The site on this thioesterase domain-containing protein poses a mixed chemical problem. Its strands expose valines and a leucine beside a glutamate and other polar residues, while the adjoining loops carry arginines and a proline. A binder has to cover the nonpolar surface without burying charged or hydrogen-bonding groups that lack a partner.

Target sequence: MNAEYPHWQTVPLRWKDNDVYGHVNNVVHYSVMDTVINTWLIERGRLDIETGEVIGLCVESQCKYHASVSFPGELEVGLRVGHLGRSSVRYEVGMYSKETVIAEGHFVHVFVDRESRRPVPVEGLLRSALEELRTGLG

Starting binder, a 118-residue nanobody: QVQLVESGGGLVRPGGSLRLSCAASGSIFEELYLGWYRQAPGKQRELVARIAPSGWTEYADSVKGRFTISRDNAKNAVYLQMNSLKPEDTAVYYCNAIEIGDDVHFYWGQGTQVTVSS

In silico complex, binder last:
């Protein structure tokens, strides 16, 4: 496990992930990174995306592409938190294939009340899960 | 505290164009996450477009290809260029700013009416 990221998830490439030119396109990179983040929030942070009062609003995402990758194969996706505020999180994500960096990105979430859409504090299990990604304690 | 003032709304025929402007004061503008929302009578307020400090943008599916959000950090302004307007675009349009630091603050303008009618 790379010490640069406290959490890693392996994501297999799929035949349909290649575009017509035989390479994984940018939409797939964003989708994979988004999935890794939300998997952590749901499974470790116990975020109830269907009925919970707290939701994550994505207000920014960026991805820098370093190298091409194509089916078949696997991606190793690293996740850390670069900044954790009372109601906001900046995630930093690295995507690797066979130890080669494929892409790097970041996402900014603001946690809000589902009904009012006003910012709410990150607390409880969700905060503990995000803290694990900030310091590498997990 | 951030204050937001919208302008540029009005009456326009279908197929026409309008440019909305929003002037911001009271914070470091280049650090704000800016956006435009709209609310039609009897409906919930919905996102139209947003733009991050980095220049990253997001659009509602209903306006993609017709509307463009932009920001001018030197003028402390955010804009919404609205082309190929349809009657369904009729709403009050609100400027939004999100200030992110240790705490998060949302700010709203008073709104500007856009009416698309023959």
């Amino acid at each position: 496990m790379n010490a640069e990221y406290p959490h890693w998830q392996t994501v297999p490439l799929r035949w349909k992930d290649n575009d017509v030119y035989g390479h994984v396109n940018n939409v797939v990179h964003y989708s994979v990174m988004d999935t890794v983040i939300n998997t952590w929030l749901i499974e470790r942070g116990r975020l109830d995306i269907e009925t919970g009062e707290v939701i994550g609003l994505c207000v920014e995402s960026q991805c820098k592409y370093h190298a091409s990758v194509s089916f078949p194969g696997e991606l190793e996706v690293g996740l850390r938190v670069g900044h954790l505020g009372r109601s906001s999180v900046r995630y930093e994500v690295g995507m690797y294939s066979k130890e080669t960096v494929i892409a790097e990105g970041h996402f900014v979430h603001v946690f809000v009340d589902r009904e009012s859409r006003r910012p709410v504090p990150v607390e409880g299990l969700l905060r503990s899960a995000l803290e694990e990604l900030r310091t590498g304690l997990g | 505290q951030v204050q937001l003032v919208e302008s540029g709304g009005g009456l326009v025929r279908p197929g026409g164009s309008l440019r909305l402007s929003c002037a911001a004061s009271g914070s470091i503008f280049e650090e704000l996450y800016l956006g435009w929302y709209r609310q039609a009578p009897g409906k919930q307020r919905e996102l139209v477009a947003r733009i991050a400090p980095s220049g990253w943008t997001e659009y509602a599916d209903s306006v993609k290809g017709r509307f463009t959000i932009s920001r001018d950090n030197a003028k402390n302004a955010v804009y919404l260029q609205m082309n190929s307007l349809k009657p369904e675009d009729t709403a009050v349009y609100y400027c939004n700013a999100i200030e992110i630091g240790d705490d998060v603050h949302f700010y709203w303008g008073q709104g500007t009416q856009v009416t698309v009618s023959s």

Residues are numbered sequentially along each chain, not by an antibody scheme. All structures and binding outcomes here are computed and would need testing by experiment. Each trial modifies the best design so far, called the working design.

## Trial 1: R50W, W56N, I100F

Given R50W, W56N and I100F, predicted binding drops sharply. In the starting binder, Trp56 of CDR2 lies across target Val59, Glu60 and Ser61 and hydrogen-bonds to that serine. Binder Arg50 grazes the same strand, and Ile100 of CDR3 rests on target Val110. The variant cannot be placed reliably, so its contacts are unknown. Losing the broad indole ring is a plausible cause, although the changes are not separated. None is kept.

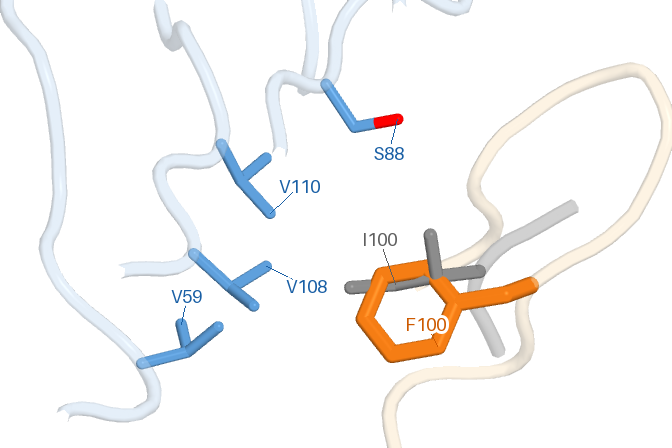
I100F, overlaid on the earlier pose, is shown with the old side chain in gray, the new in orange, and target Val59, Ser88, Val108 and Val110 in blue. Throughout, dashed lines are the polar contacts of just the one model drawn; a bond that most other predictions lack is treated as absent in the text.

## Trial 2: E31D, E58M

Judged against the working design, E31D with E58M confers diminished predicted binding. Binder position 31, in CDR1, makes no lasting contact with either acid, and position 58, in CDR2, only brushes target Cys58 before and after. Elsewhere, the backbone hydrogen bond between binder Asp102 and target Arg86 disappears. That loss may matter, but the local contacts do not explain it. The starting design stays.

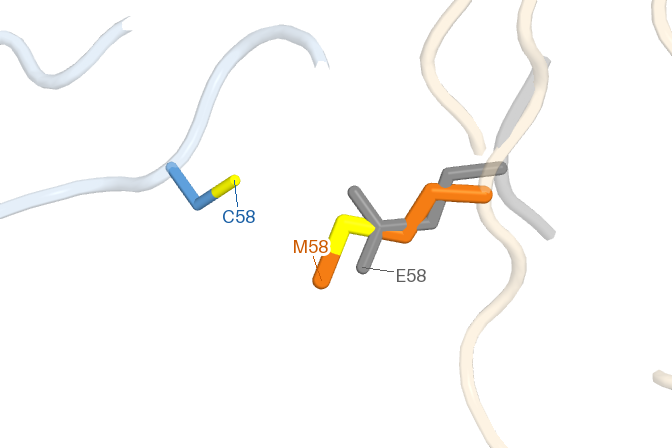
E58M is shown beside target Cys58.

## Trial 3: Y33S, F106L

Grafting Y33S and F106L onto the working design greatly loosens its modelled grip. Binder Tyr33, in CDR1, covers target Val59 and Glu60 and hydrogen-bonds to the glutamate, while Phe106, in CDR3, sits against target Val110 and Pro119. With both rings replaced by smaller groups, no dependable pose emerges, perhaps because both loops lose packing at once. The pair is discarded.

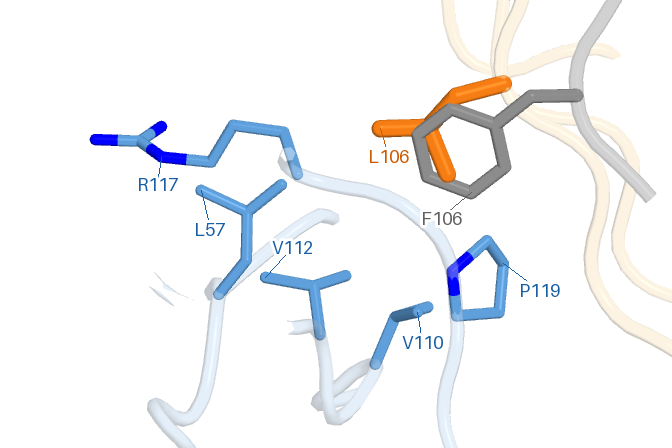
F106L is shown with target Leu57, Val110, Val112, Arg117 and Pro119.

## Trial 4: R50M, G101Y, D102W

The variant carrying R50M, G101Y and D102W shows a large loss of predicted affinity. Beforehand, binder Gly101 skims target His83 and Ser88, and binder Asp102 pairs its backbone with that of target Arg86. Adjacent bulky rings could distort this part of CDR3, while methionine removes a positive charge from CDR2. The variant has no trustworthy placement to distinguish these explanations, and it is set aside.

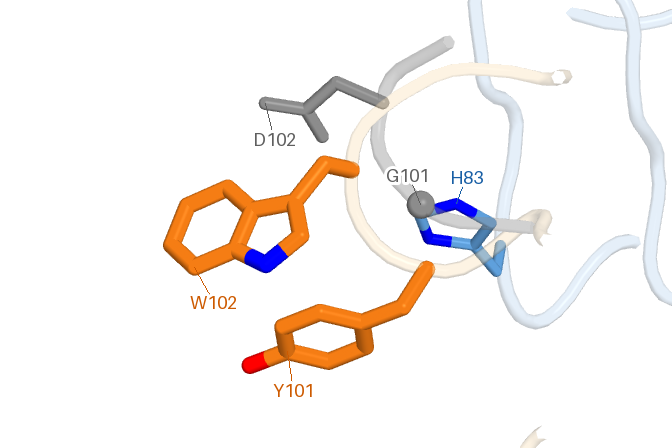
D102W and G101Y are overlaid on the earlier pose near target His83.

## Trial 5: Y33H, R50Y, S54A

With Y33H, R50Y and S54A, computed binding falls steeply. In the working design, binder Tyr33 hydrogen-bonds to target Glu60, and binder Ser54 to target Glu60 and Gln62. Histidine has a shorter reach than tyrosine, alanine has no hydroxyl, and Tyr50 lacks the charge of arginine. The target glutamate may therefore be left poorly partnered, though the new pose is too uncertain to tell. Nothing carries forward.

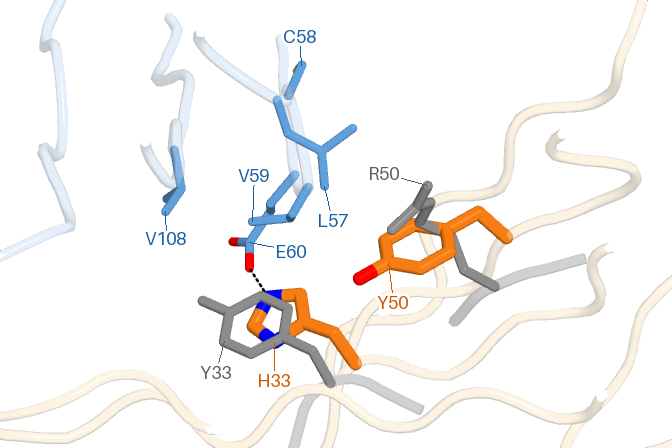
Y33H and R50Y are shown with target Leu57 through Glu60 and Val108.

## Trial 6: S54N, D102E, H105F

Relative to the working design, S54N, D102E and H105F confer improved predicted binding. Binder Asn54 rests against target Glu60, giving up the hydrogen bonds that serine makes to Glu60 and Gln62. Binder Glu102 preserves the backbone bond to target Arg86, and position 105 has no stable contact as either residue. Binder Trp56 also loses its bond to the backbone of target Ser61. These contacts do not account for the gain, which belongs to the set as a whole. All three changes enter the working design.

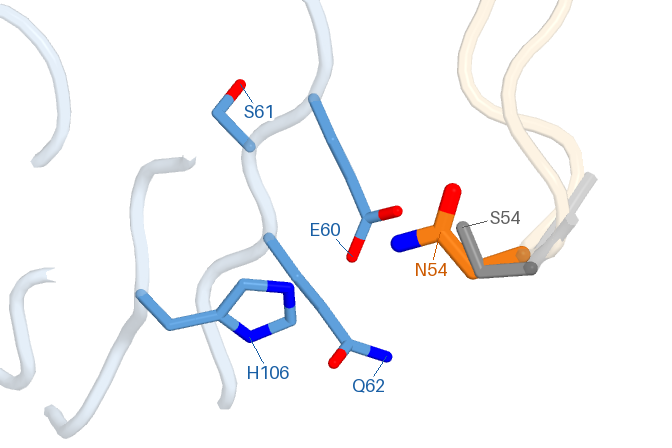
S54N is shown with target Glu60, Ser61, Gln62 and His106.

## Trial 7: E58Q, F106M

Adding E58Q and F106M improves the working design's predicted grip. Binder Gln58 is as marginal to target Cys58 as the glutamate it replaces. Binder Met106 keeps the packing against target Pro119 but not against Val110. Removing a negative charge near the strand bearing target Glu60 might help, as might the flexibility of methionine, but neither change is tested alone. Both are retained.

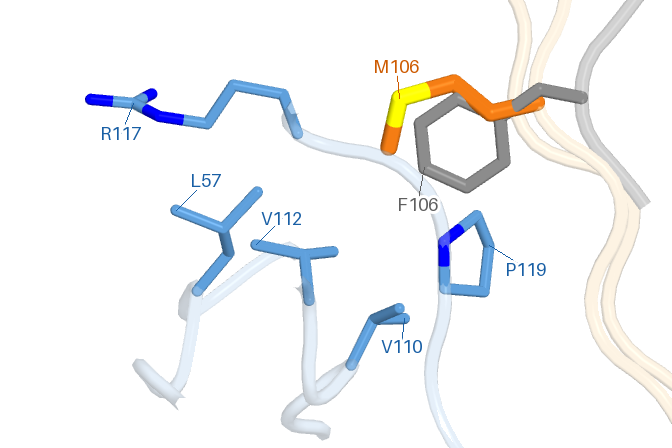
F106M is shown with target Leu57, Val110, Val112, Arg117 and Pro119.

## Trial 8: Y33M, R50I, N54S

The combination of Y33M, R50I and N54S gives a large predicted affinity loss. Binder Arg50 by now leans on target Val59, while binder Tyr33 and Asn54 meet target Glu60. Methionine cannot reproduce the tyrosine's hydrogen bond, and isoleucine is shorter than arginine and uncharged. As with the earlier Tyr33 replacements, no reliable complex is found, which suggests a need for this ring without isolating it. The working design stands.

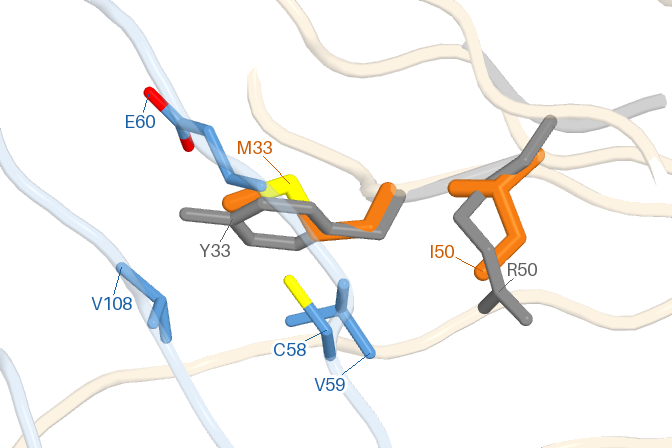
Y33M and R50I are shown with target Cys58, Val59, Glu60 and Val108.

## Trial 9: N54S, D103P

Given N54S and D103P, modelled binding drops sharply. Binder Ser54 regains its hydrogen bonds to target Glu60 and Gln62, but the salt bridge from binder Asp103 to target Arg86 gives way to a glancing proline contact. Binder Glu102 trades its backbone pairing with Arg86 for another bond to that backbone and packing on target Gly85. Binder Val104 leaves target Val110, while binder Met106 reaches target Arg117. Proline probably costs both charge pairing and loop geometry, although the serine may contribute. Neither change is kept.

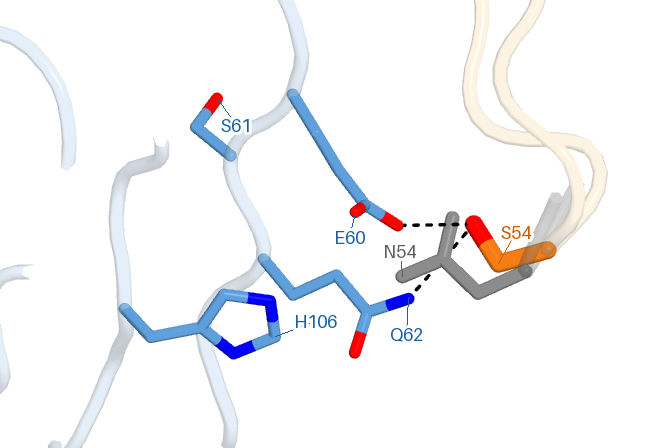
N54S is shown with target Glu60, Ser61, Gln62 and His106.

## Trial 10: N54S, I100R

Compared with the working design, N54S with I100R confers much weaker predicted binding. Binder Arg100 lies against target Ser88 and Val108 instead of Val110, where isoleucine sits. New hydrogen bonds, from binder Ser54 to target Glu60 and from binder Arg50 to the backbone of target Cys58, do not compensate. Placing a charge among valines is likely costly, but the loss of Asn54 cannot be excluded as a cause. The variant is dropped.

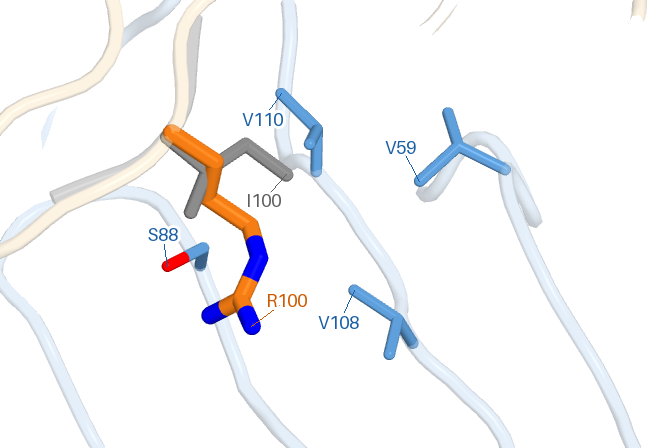
I100R is shown with target Val59, Ser88, Val108 and Val110.

## Trial 11: I28D, E31D, I98L

Grafting I28D, E31D and I98L onto the working design tightens its computed grip. Binder positions 28 and 31, in CDR1, have no persistent contact before or after, and position 98, in CDR3, only grazes target Val59 as either isomer. Direct contacts offer no explanation. E31D also appears in the unfavorable trial 2, so its own effect remains unclear. All three changes carry forward.

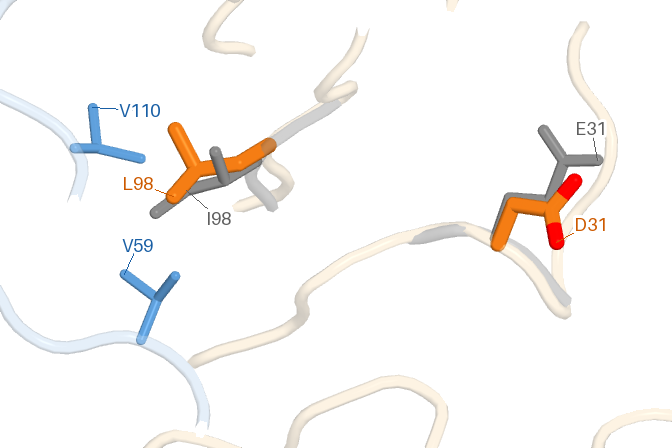
I98L and E31D are shown with target Val59 and Val110.

## Trial 12: A52I, N54Q, W56I

The variant with A52I, N54Q and W56I suffers a large loss of predicted affinity. In the working design, binder Ala52 and Asn54 sit against target Glu60, and binder Trp56 spans target Cys58 through Ser61. The variant adopts a different pose in which none of these positions holds a contact. Added bulk at 52 and 54, together with removal of the flat indole, may spoil the fit of CDR2 to the strand. The changes are rejected.

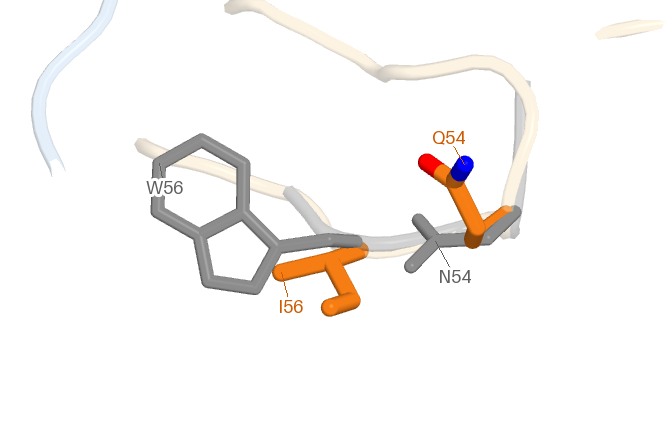
W56I and N54Q are shown with the old binder overlaid on the new pose and no target residue near enough to draw.

## Trial 13: Y33R, W56F

With Y33R and W56F, expected binding falls steeply. Binder Tyr33 and Trp56 each combine ring packing with a hydrogen bond, to target Glu60 and Ser61 respectively. Arginine could in principle pair with the glutamate, yet no credible pose results. Charge may be a poor substitute for the tyrosine's shape, and phenylalanine also lacks the indole's hydrogen-bond donor. The working design is unchanged.

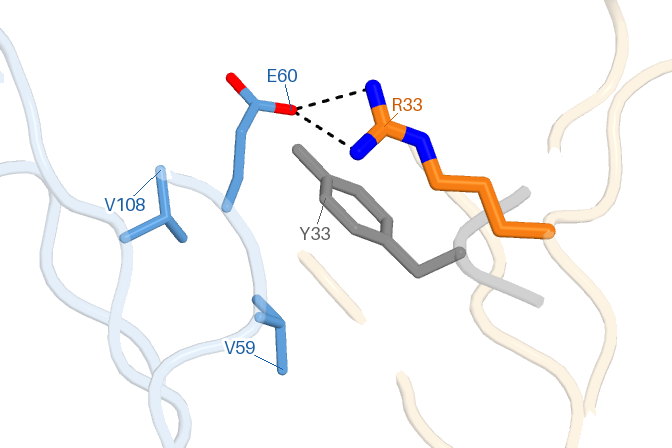
Y33R is shown with target Val59, Glu60 and Val108.

## Trial 14: R50D, Q58T, G101A

Judged against the working design, R50D, Q58T and G101A confer greatly diminished predicted binding. Binder Asp50 loses the packing that arginine makes on target Val59, and binder Thr58 no longer brushes target Cys58. Binder Ala101 keeps a faint contact with target Ser88 but not His83. Shortening position 50 and reversing its charge near the strand bearing target Glu60 is a reasonable, unproven explanation. None is adopted.

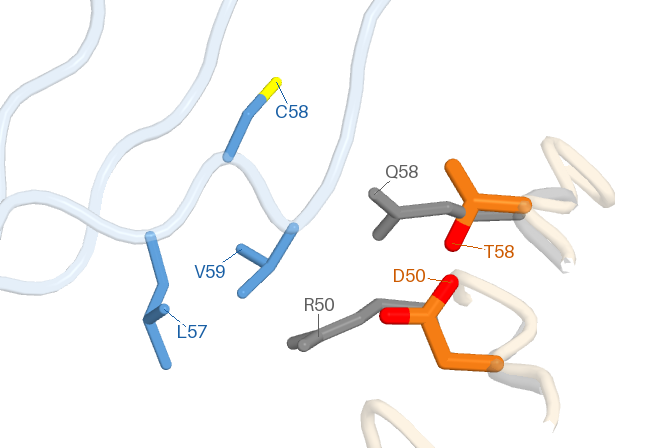
R50D and Q58T are shown with target Leu57, Cys58 and Val59.

## Trial 15: W56Y, G101D

Introducing W56Y and G101D loosens the working design's modelled grip. Binder Tyr56 still covers target Val59 through Ser61, but lacks tryptophan's packing on Cys58 and hydrogen bond to Ser61. Binder Asp101, like glycine, only skims target His83 and Ser88, and binder Gln58 gains a bond to the backbone of target Cys58. Tyrosine seems an incomplete substitute for the indole, though the aspartate may share responsibility. The pair is not kept.

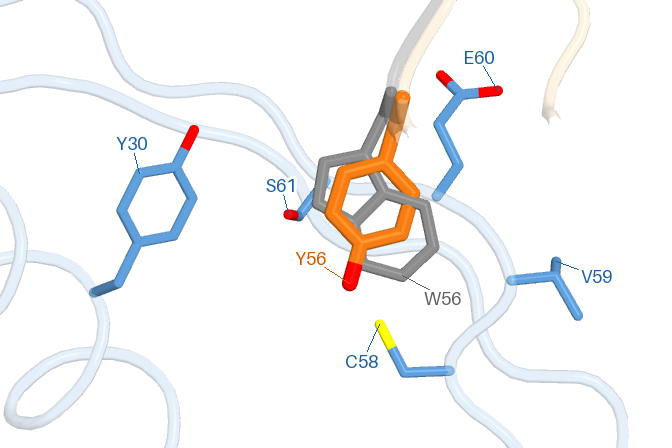
W56Y is shown with target Tyr30 and Cys58 through Ser61.

## The resulting design

The best design is that of trial 11, which carries I28D, E31D, S54N, E58Q, I98L, D102E, H105F and F106M. It is predicted to bind far better than the start, and its interface is modelled with confidence.

Final sequence: QVQLVESGGGLVRPGGSLRLSCAASGSDFEDLYLGWYRQAPGKQRELVARIAPNGWTQYADSVKGRFTISRDNAKNAVYLQMNSLKPEDTAVYYCNALEIGEDVFMYWGQGTQVTVSS

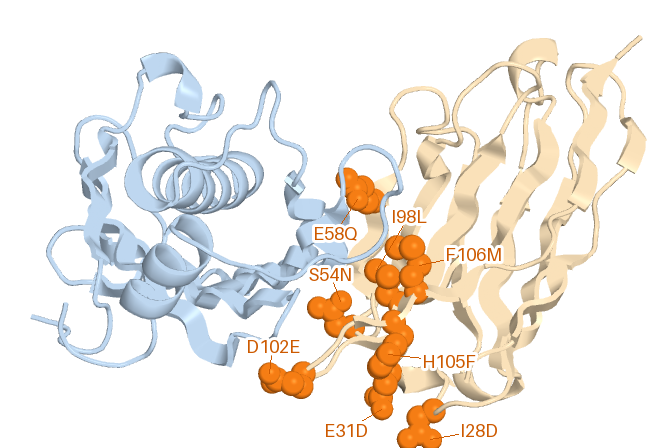
The whole final complex is shown with the target in pale blue, the binder in pale orange, and side chains differing from the start as orange spheres.

## What the target wants

Along the target strand from Cys58 to Ser61, the predictions favor aromatic side chains that also hydrogen-bond: binder Tyr33 at Glu60 and Trp56 at Ser61. They are supported by a long, positive Arg50, a small Ala52 and a polar Asn54. In CDR3, they favor nonpolar Ile100, Val104 and Met106 over the target's Val110 and Pro119 patch, with the backbone of binder position 102 and an acidic Asp103 engaging target Arg86.

The predicted gains come with modest substitutions at the interface and changes outside it. The predictions argue against replacing binder Tyr33, Arg50 or Trp56, or introducing charge at 100, large rings at 101 and 102, or proline at 103. Because every trial combines changes, each of these preferences remains an inference.